Researcher: The target is a DUF4417 domain-containing protein: MEWIPFNDISKPFKATQGIHMFVDDYRMKRLWAQPDRYLAILELAGCVASPDFSIYQDTPEALNIYCHYMKHWLAAYWQSYGIKVIPTICWGSKKTFSWCFDGEPTNAPVIVSSVGTQKNPESAKAFLDGYNTMLERLSPTVILLYGKKPKECTGNIVEIAPFYDSVVRRRKNVSV

The starting minibinder is: MKRSERLSREELANMMLAAKDQIVEYLAERFGMSEEEVNYFGIDVLSELYDEGYEPDPESPEFRRVLEAAEKIFEGML

Structure prediction before any mutation:
Amino acid sequence: MEWIPFNDISKPFKATQGIHMFVDDYRMKRLWAQPDRYLAILELAGCVASPDFSIYQDTPEALNIYCHYMKHWLAAYWQSYGIKVIPTICWGSKKTFSWCFDGEPTNAPVIVSSVGTQKNPESAKAFLDGYNTMLERLSPTVILLYGKKPKECTGNIVEIAPFYDSVVRRRKNVSV
Amino acid sequence: MKRSERLSREELANMMLAAKDQIVEYLAERFGMSEEEVNYFGIDVLSELYDEGYEPDPESPEFRRVLEAAEKIFEGML
Repeated sequence: MEWIPFNDISKPFKATQGIHMFVDDYRMKRLWAQPDRYLAILELAGCVASPDFSIYQDTPEALNIYCHYMKHWLAAYWQSYGIKVIPTICWGSKKTFSWCFDGEPTNAPVIVSSVGTQKNPESAKAFLDGYNTMLERLSPTVILLYGKKPKECTGNIVEIAPFYDSVVRRRKNVSV
Repeated sequence: MKRSERLSREELANMMLAAKDQIVEYLAERFGMSEEEVNYFGIDVLSELYDEGYEPDPESPEFRRVLEAAEKIFEGML
């Protein structure tokens, strides 16, 4: 299945395509503020990843729990219209492991992002700890991974290539 | 009344995406950018048009006003 970032949907759109939500945070705010606006577009996709309301190590726990709530509320809302939803899984520090997998399906596909997690050994370790806890808690049938697969990550992983943002000219300005 | 109120959900989605694609094409020419570069903002421009009360419908006689509004919106994003 081909995965398209939420902001890059174009014609022709196929029912065999999925929509992923690893896009700028302001777009998640729009999804939350206007839950009805995108519904018809999301229904065209073969499946949709639940929203990436990220939780962070240095964010107060109440705010992280609220992000978890918003993700599940929108996912359930989309499901009530018959949209197939793939859960976007994220975690913060180890103390979030007591709740951050709550409400997620077991023995089913999941989607995660490794982008920005491999900058240093401490970040890589934190990612791996949450990733392995996810495997233990959810037993996913396939792990859709946005970004490069870390060498220590195991399981049935399918990589999704990160979206290039040509407007910011990152590749052209650096390597030309 | 409005065409959007008479459409099935699939037809509405296709109208919204068709409008977005025409807006992207228009903006790409106006700003000397590729359609791919502009499409990064395509859903954002569409959303702000709805926030301002426009109904982007490529078959509407008012669509020229939508394109002009989209130009102002997109300029503010650059």

Modeller: All structures and binding outcomes here are computed, and none has been measured.

Researcher: Explain what D51N does to the binder.

Modeller: It greatly impairs predicted binding. D51, on the binder's second helix, forms a salt bridge with the target's R37. Asparagine has nearly the same shape but no charge, and the variant has no reliable docked position, which suggests that the charge matters. D51 stays.

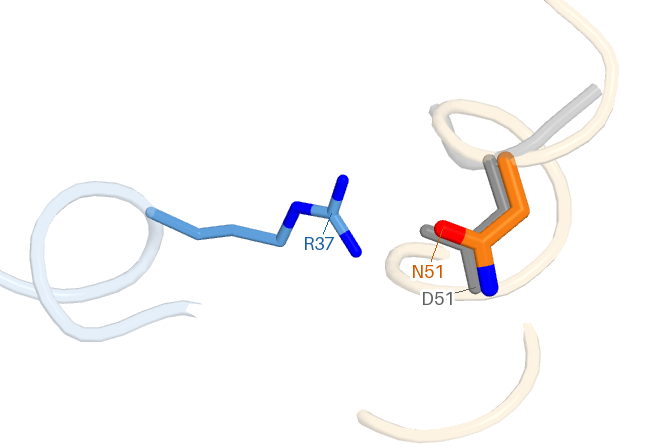
D51N beside the target's R37, with the old side chain gray, the new one orange and target residues blue. In every panel, a dashed line is a polar contact in that particular model; the text counts only contacts that most of the models share.

Researcher: Tell me what M16A does to affinity.

Modeller: It sharply lowers predicted affinity. M16, on the first helix, rests against the target's I41. With alanine the binder finds no convincing placement, perhaps because a lone methyl group leaves that hydrophobic surface uncovered. We keep methionine.

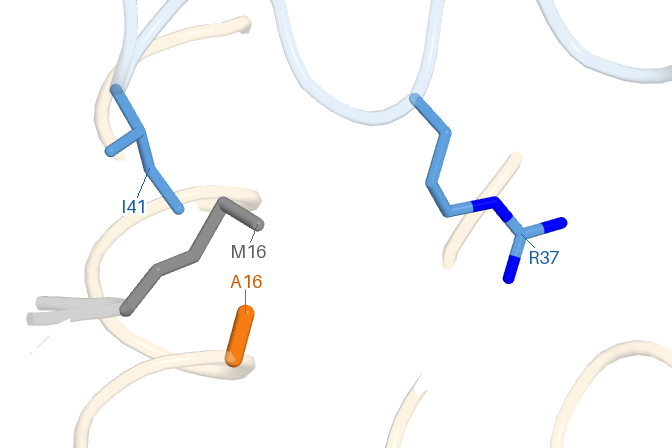
M16A with the target's R37 and I41.

Researcher: Should I prioritize L46M?

Modeller: Yes, predicted binding rises, and this becomes the running best. L46, on the second helix, has no consistent contact with the target, and methionine only grazes its Y38. Elsewhere the binder's A13, M16 and Y40 gain contacts with the target's I41, Y38 and V168 respectively, while its N39 and S47 each lose a hydrogen bond. The benefit may come from a small resettling of the interface.

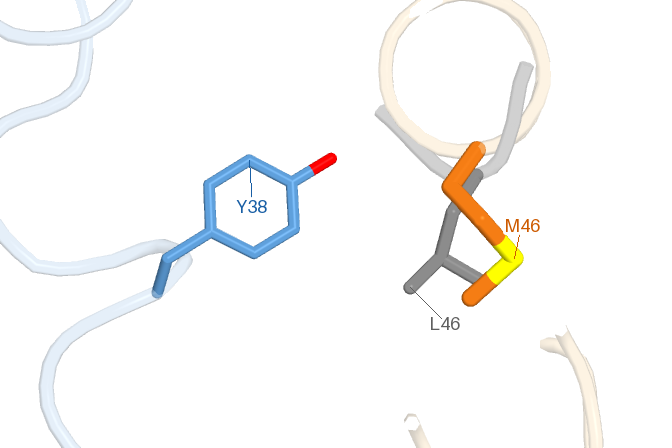
L46M near the target's Y38.

Researcher: Would you expect D44E to help the binder engage?

Modeller: No, it should hinder engagement severely. D44, on the second helix, hydrogen-bonds to the target's Y26 and forms salt bridges with its R27 and R30. Glutamate keeps the charge, yet no dependable complex emerges. Its extra carbon probably pushes the carboxylate past the spot where those partners meet, so D44 remains.

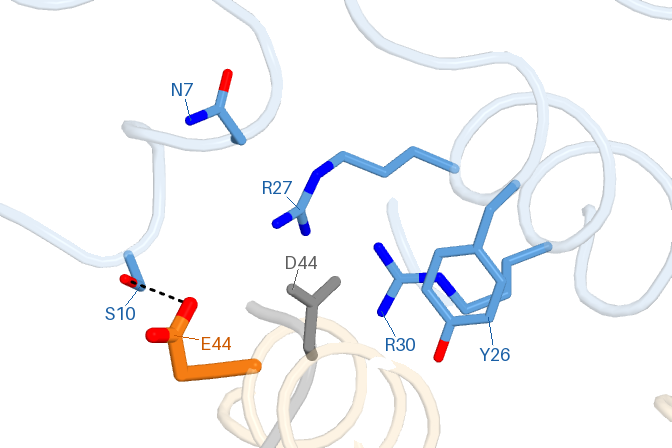
D44E among the target's Y26, R27 and R30.

Researcher: What does L17M do to binding?

Modeller: It badly impairs modelled binding. L17, on the first helix, nestles against the target's I9, K11 and I41. Methionine is hydrophobic too, but leaves the docking uncertain. Leucine's compact, branched shape may fill this space better than a flexible chain, and we retain it.

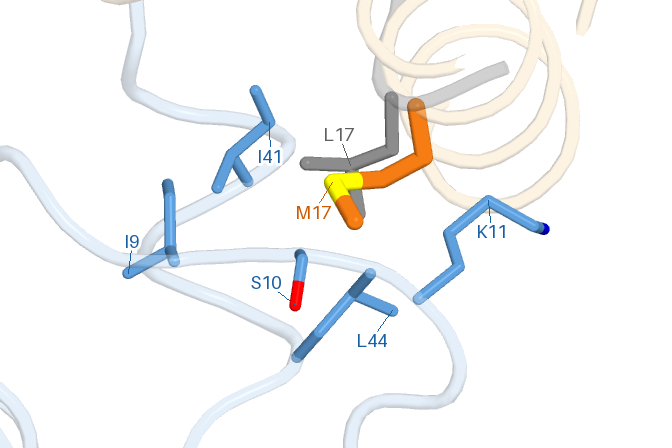
L17M with the target's I9, K11 and I41.

Researcher: What happens to affinity with Y40L?

Modeller: Predicted affinity drops steeply. In the running best, the second helix's Y40 lies against the target's F163, D165 and V168 and hydrogen-bonds to D165, while its backbone bonds to the target's N7 and R27. Leucine yields no settled arrangement, plausibly because it lacks both the broad ring and the hydroxyl. Tyrosine stays.

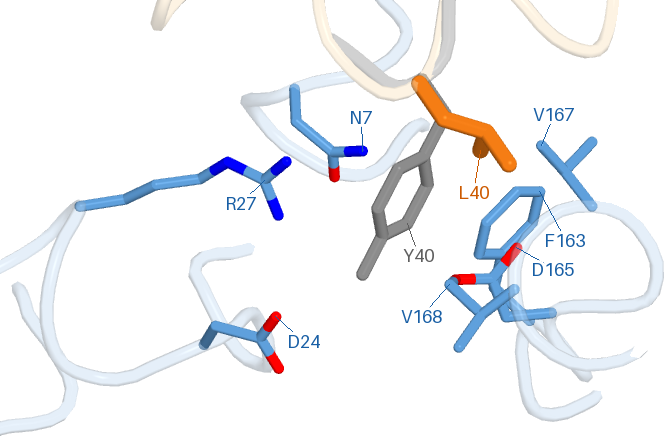
Y40L with target residues including F163, D165 and V168.

Researcher: Should I prioritize A13W together with L17F?

Modeller: No, predicted binding falls a long way, so neither is kept. On the first helix, A13 fits against the target's A40, I41 and L44, and neighbouring L17 shares I41. With two aromatic rings there, the binder cannot be placed reliably. Crowding is a likely cause, though the pair doesn't reveal each change's share.

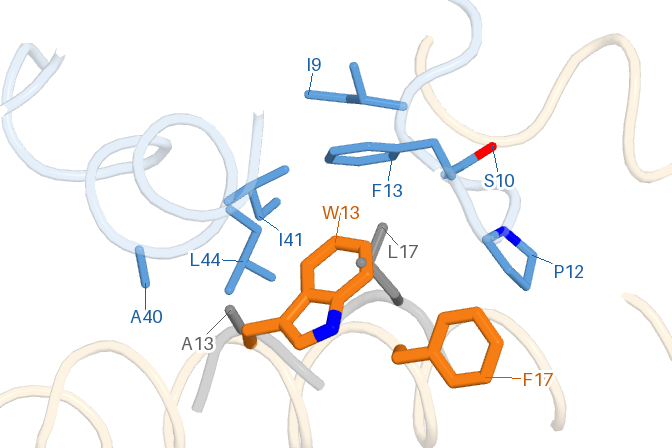
A13W and L17F with the target's I9, A40, I41 and L44.

Researcher: Would you expect S47D to help?

Modeller: Yes, it should help greatly, and it joins L46M in the running best. S47, on the second helix, touches the target's R30 and hydrogen-bonds to its Y38. Aspartate preserves those interactions, adds packing against Y38, and forms salt bridges with both R30 and R37. Placing a negative charge between two arginines probably outweighs the contacts lost elsewhere, between the binder's E37 and the target's V167, and the binder's D44 and the target's R30, though that salt bridge survives.

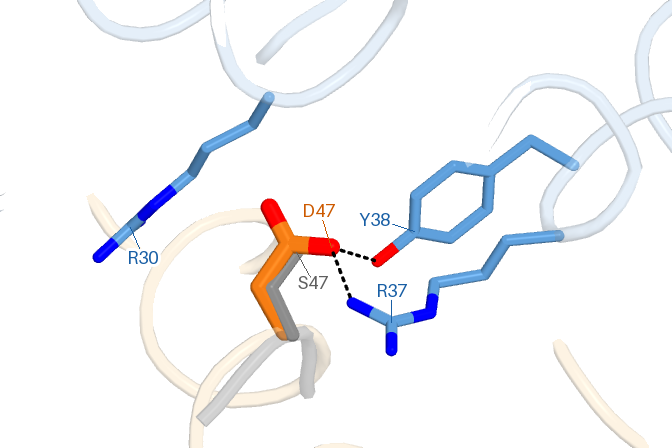
S47D with the target's R30, R37 and Y38.

Researcher: Explain what E37Y does.

Modeller: It leaves predicted binding about the same. The binder's E37, on the second helix, now has no lasting contact with the target. Tyrosine reaches the target's R171, but that contact brings no evident gain, so the running best keeps glutamate.

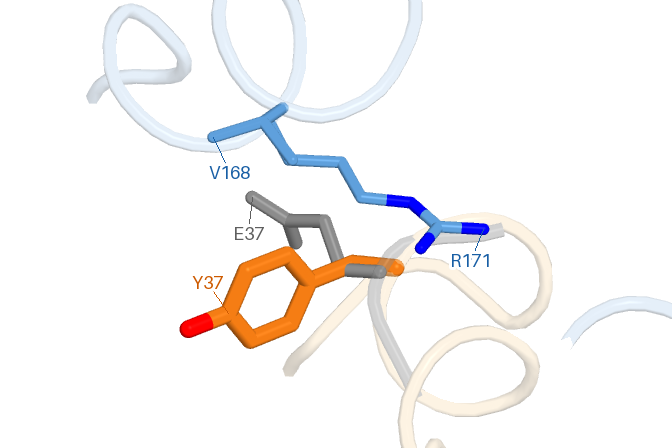
E37Y near the target's V168 and R171.

Researcher: Tell me what A13E with E36Q does to affinity.

Modeller: The pair lowers computed affinity drastically and is dropped. No trustworthy binding position appears. The binder's E36, on the second helix, has no regular target contact, whereas A13E puts a larger, charged group against the target's hydrophobic A40, I41 and L44. That makes A13E the likelier cause, although this variant cannot separate them.

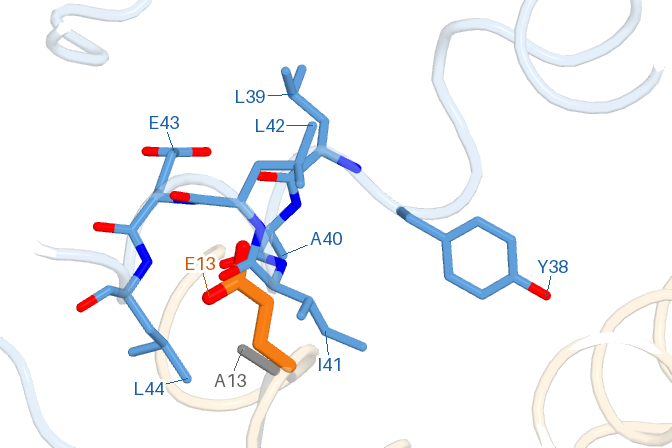
A13E with the target's A40, I41 and L44.

Researcher: Should I prioritize M16Q with I43F?

Modeller: Yes, predicted binding rises, and both enter the running best. At binder position 16, glutamine gives up methionine's contact with the target's Y38, but still covers I41 and adds a hydrogen bond to the backbone of R37. Unlike alanine, it has the length to do so. On the second helix, I43 touches the target's F6, N7 and Y38; phenylalanine leaves F6, keeps the other two and reaches I9 and I41, which suits a large nonpolar ring. The binder's Y50 also gains contact with the target's Y38, while its L17 loses the target's I9. Neither change can be credited alone.

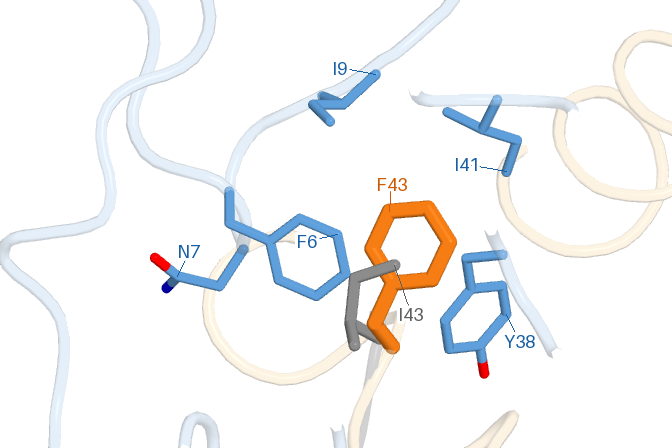
I43F among the target's F6, N7, I9, Y38 and I41.

Researcher: Would you expect A13T to aid engagement?

Modeller: No, it should hinder it greatly. Even threonine, a modest enlargement, leaves the binder without a credible fit. As with the tryptophan and glutamate variants, the space against the target's A40, I41 and L44 seems too tight, and threonine also brings a polar hydroxyl. Alanine stays.

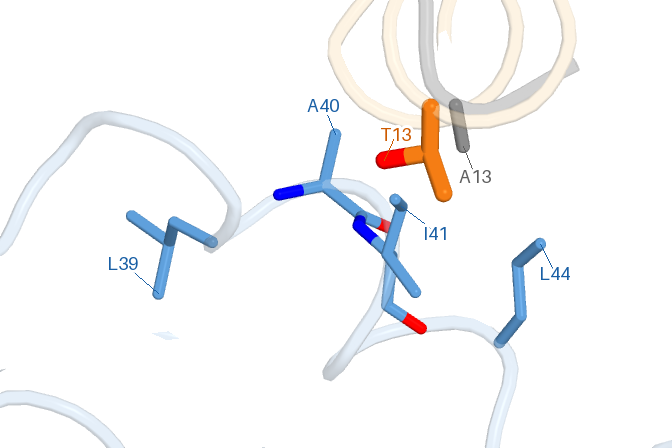
A13T facing the target's A40, I41 and L44.

Researcher: How do N39H and F41Q together affect binding?

Modeller: They strongly impair predicted binding, and neither is carried forward. On the second helix, N39 hydrogen-bonds to the target's D8, including its backbone, while F41 only brushes the target's R27. The variant has no well-defined docking. Histidine may miss those bonds, or losing phenylalanine may unsettle the binder itself; the contacts don't decide it.

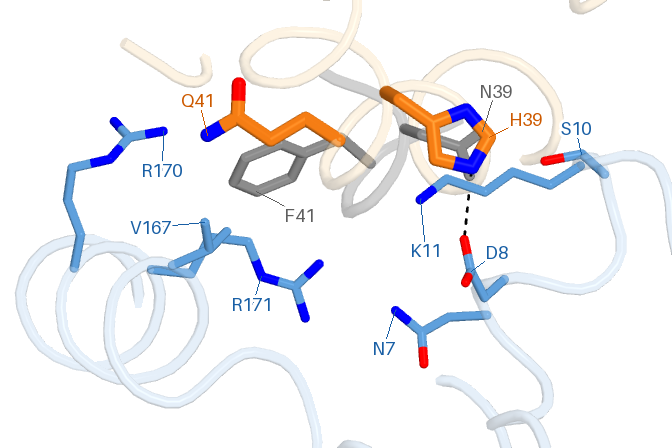
N39H and F41Q with target residues including N7, D8 and S10.

Researcher: And what does D47Q do to affinity?

Modeller: It lowers predicted affinity sharply, with no clear bound arrangement. Glutamine cannot form the binder's D47 salt bridges to the target's R30 and R37. Neutral serine does dock here in earlier designs, so the extra length may also disturb the hydrogen bond to the target's Y38. D47 remains.

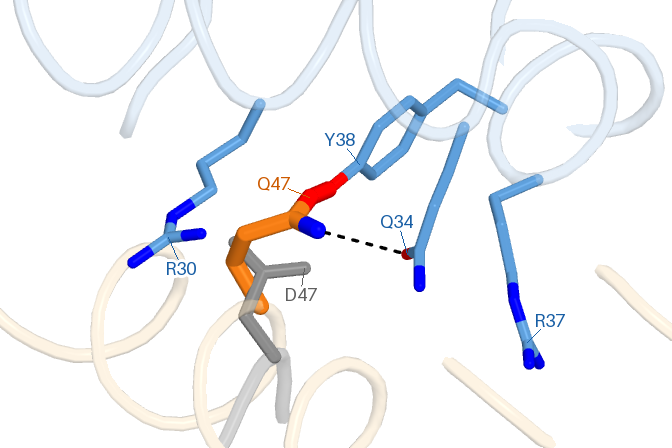
D47Q with the target's R30, R37 and Y38.

Researcher: Should I prioritize Y50E?

Modeller: No, predicted binding falls heavily. Y50, on the second helix, leans on the target's R37 and Y38. Glutamate could in principle pair with the arginine, but the modelled complex becomes unreliable. The ring's flat surface probably matters more than another charge, so Y50 stays.

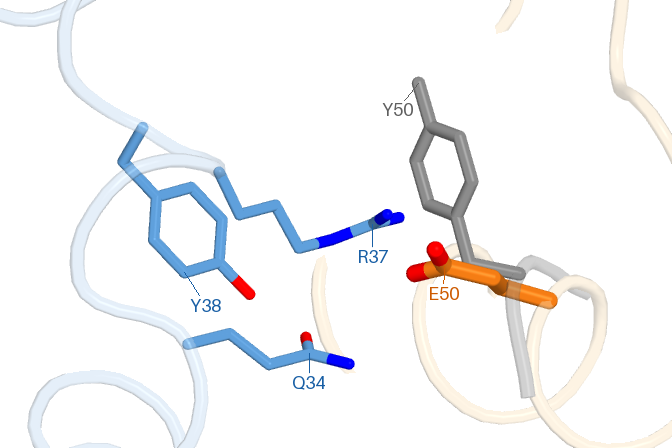
Y50E beside the target's R37 and Y38.

Researcher: Which design is best overall?

Modeller: The one carrying M16Q, I43F, L46M and S47D, which has a confidently modelled interface and is predicted to bind far better than the start: MKRSERLSREELANMQLAAKDQIVEYLAERFGMSEEEVNYFGFDVMDELYDEGYEPDPESPEFRRVLEAAEKIFEGML

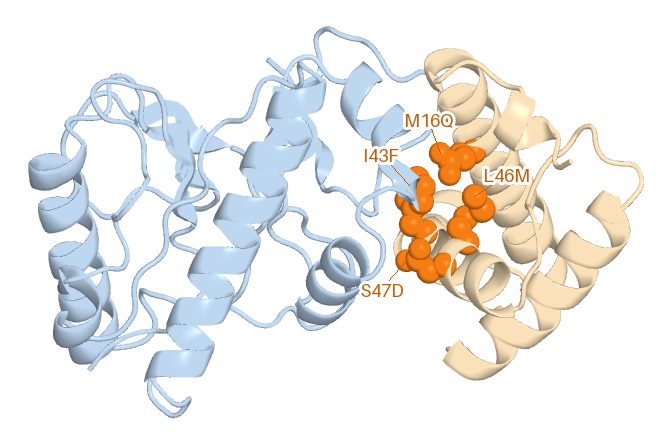
The final complex, with the target pale blue, the binder pale orange and side chains that differ from the start as orange spheres.

Researcher: What does this target want from a binder?

Modeller: The predictions favor acidic side chains facing the target's R27, R30 and R37: short aspartates at binder positions 44, 47 and 51, accompanied by E48. Around the target's I41 they favor a close fit, with a small A13, a branched L17, and Q16 paired with F43. They also favor the binder's Y40 against the target's F163, its Y50 against R37 and Y38, and methionine at 46.

The binder's N39, K20 and D21 supply hydrogen bonds to the target's loop from D8 to K11, and its R9 pairs with the target's E43, though none of these is changed alone. The predictions argue against neutralizing D47 or D51, lengthening D44, enlarging A13, trimming position 16 to alanine, swapping L17 for methionine, or removing the rings at 40 and 50.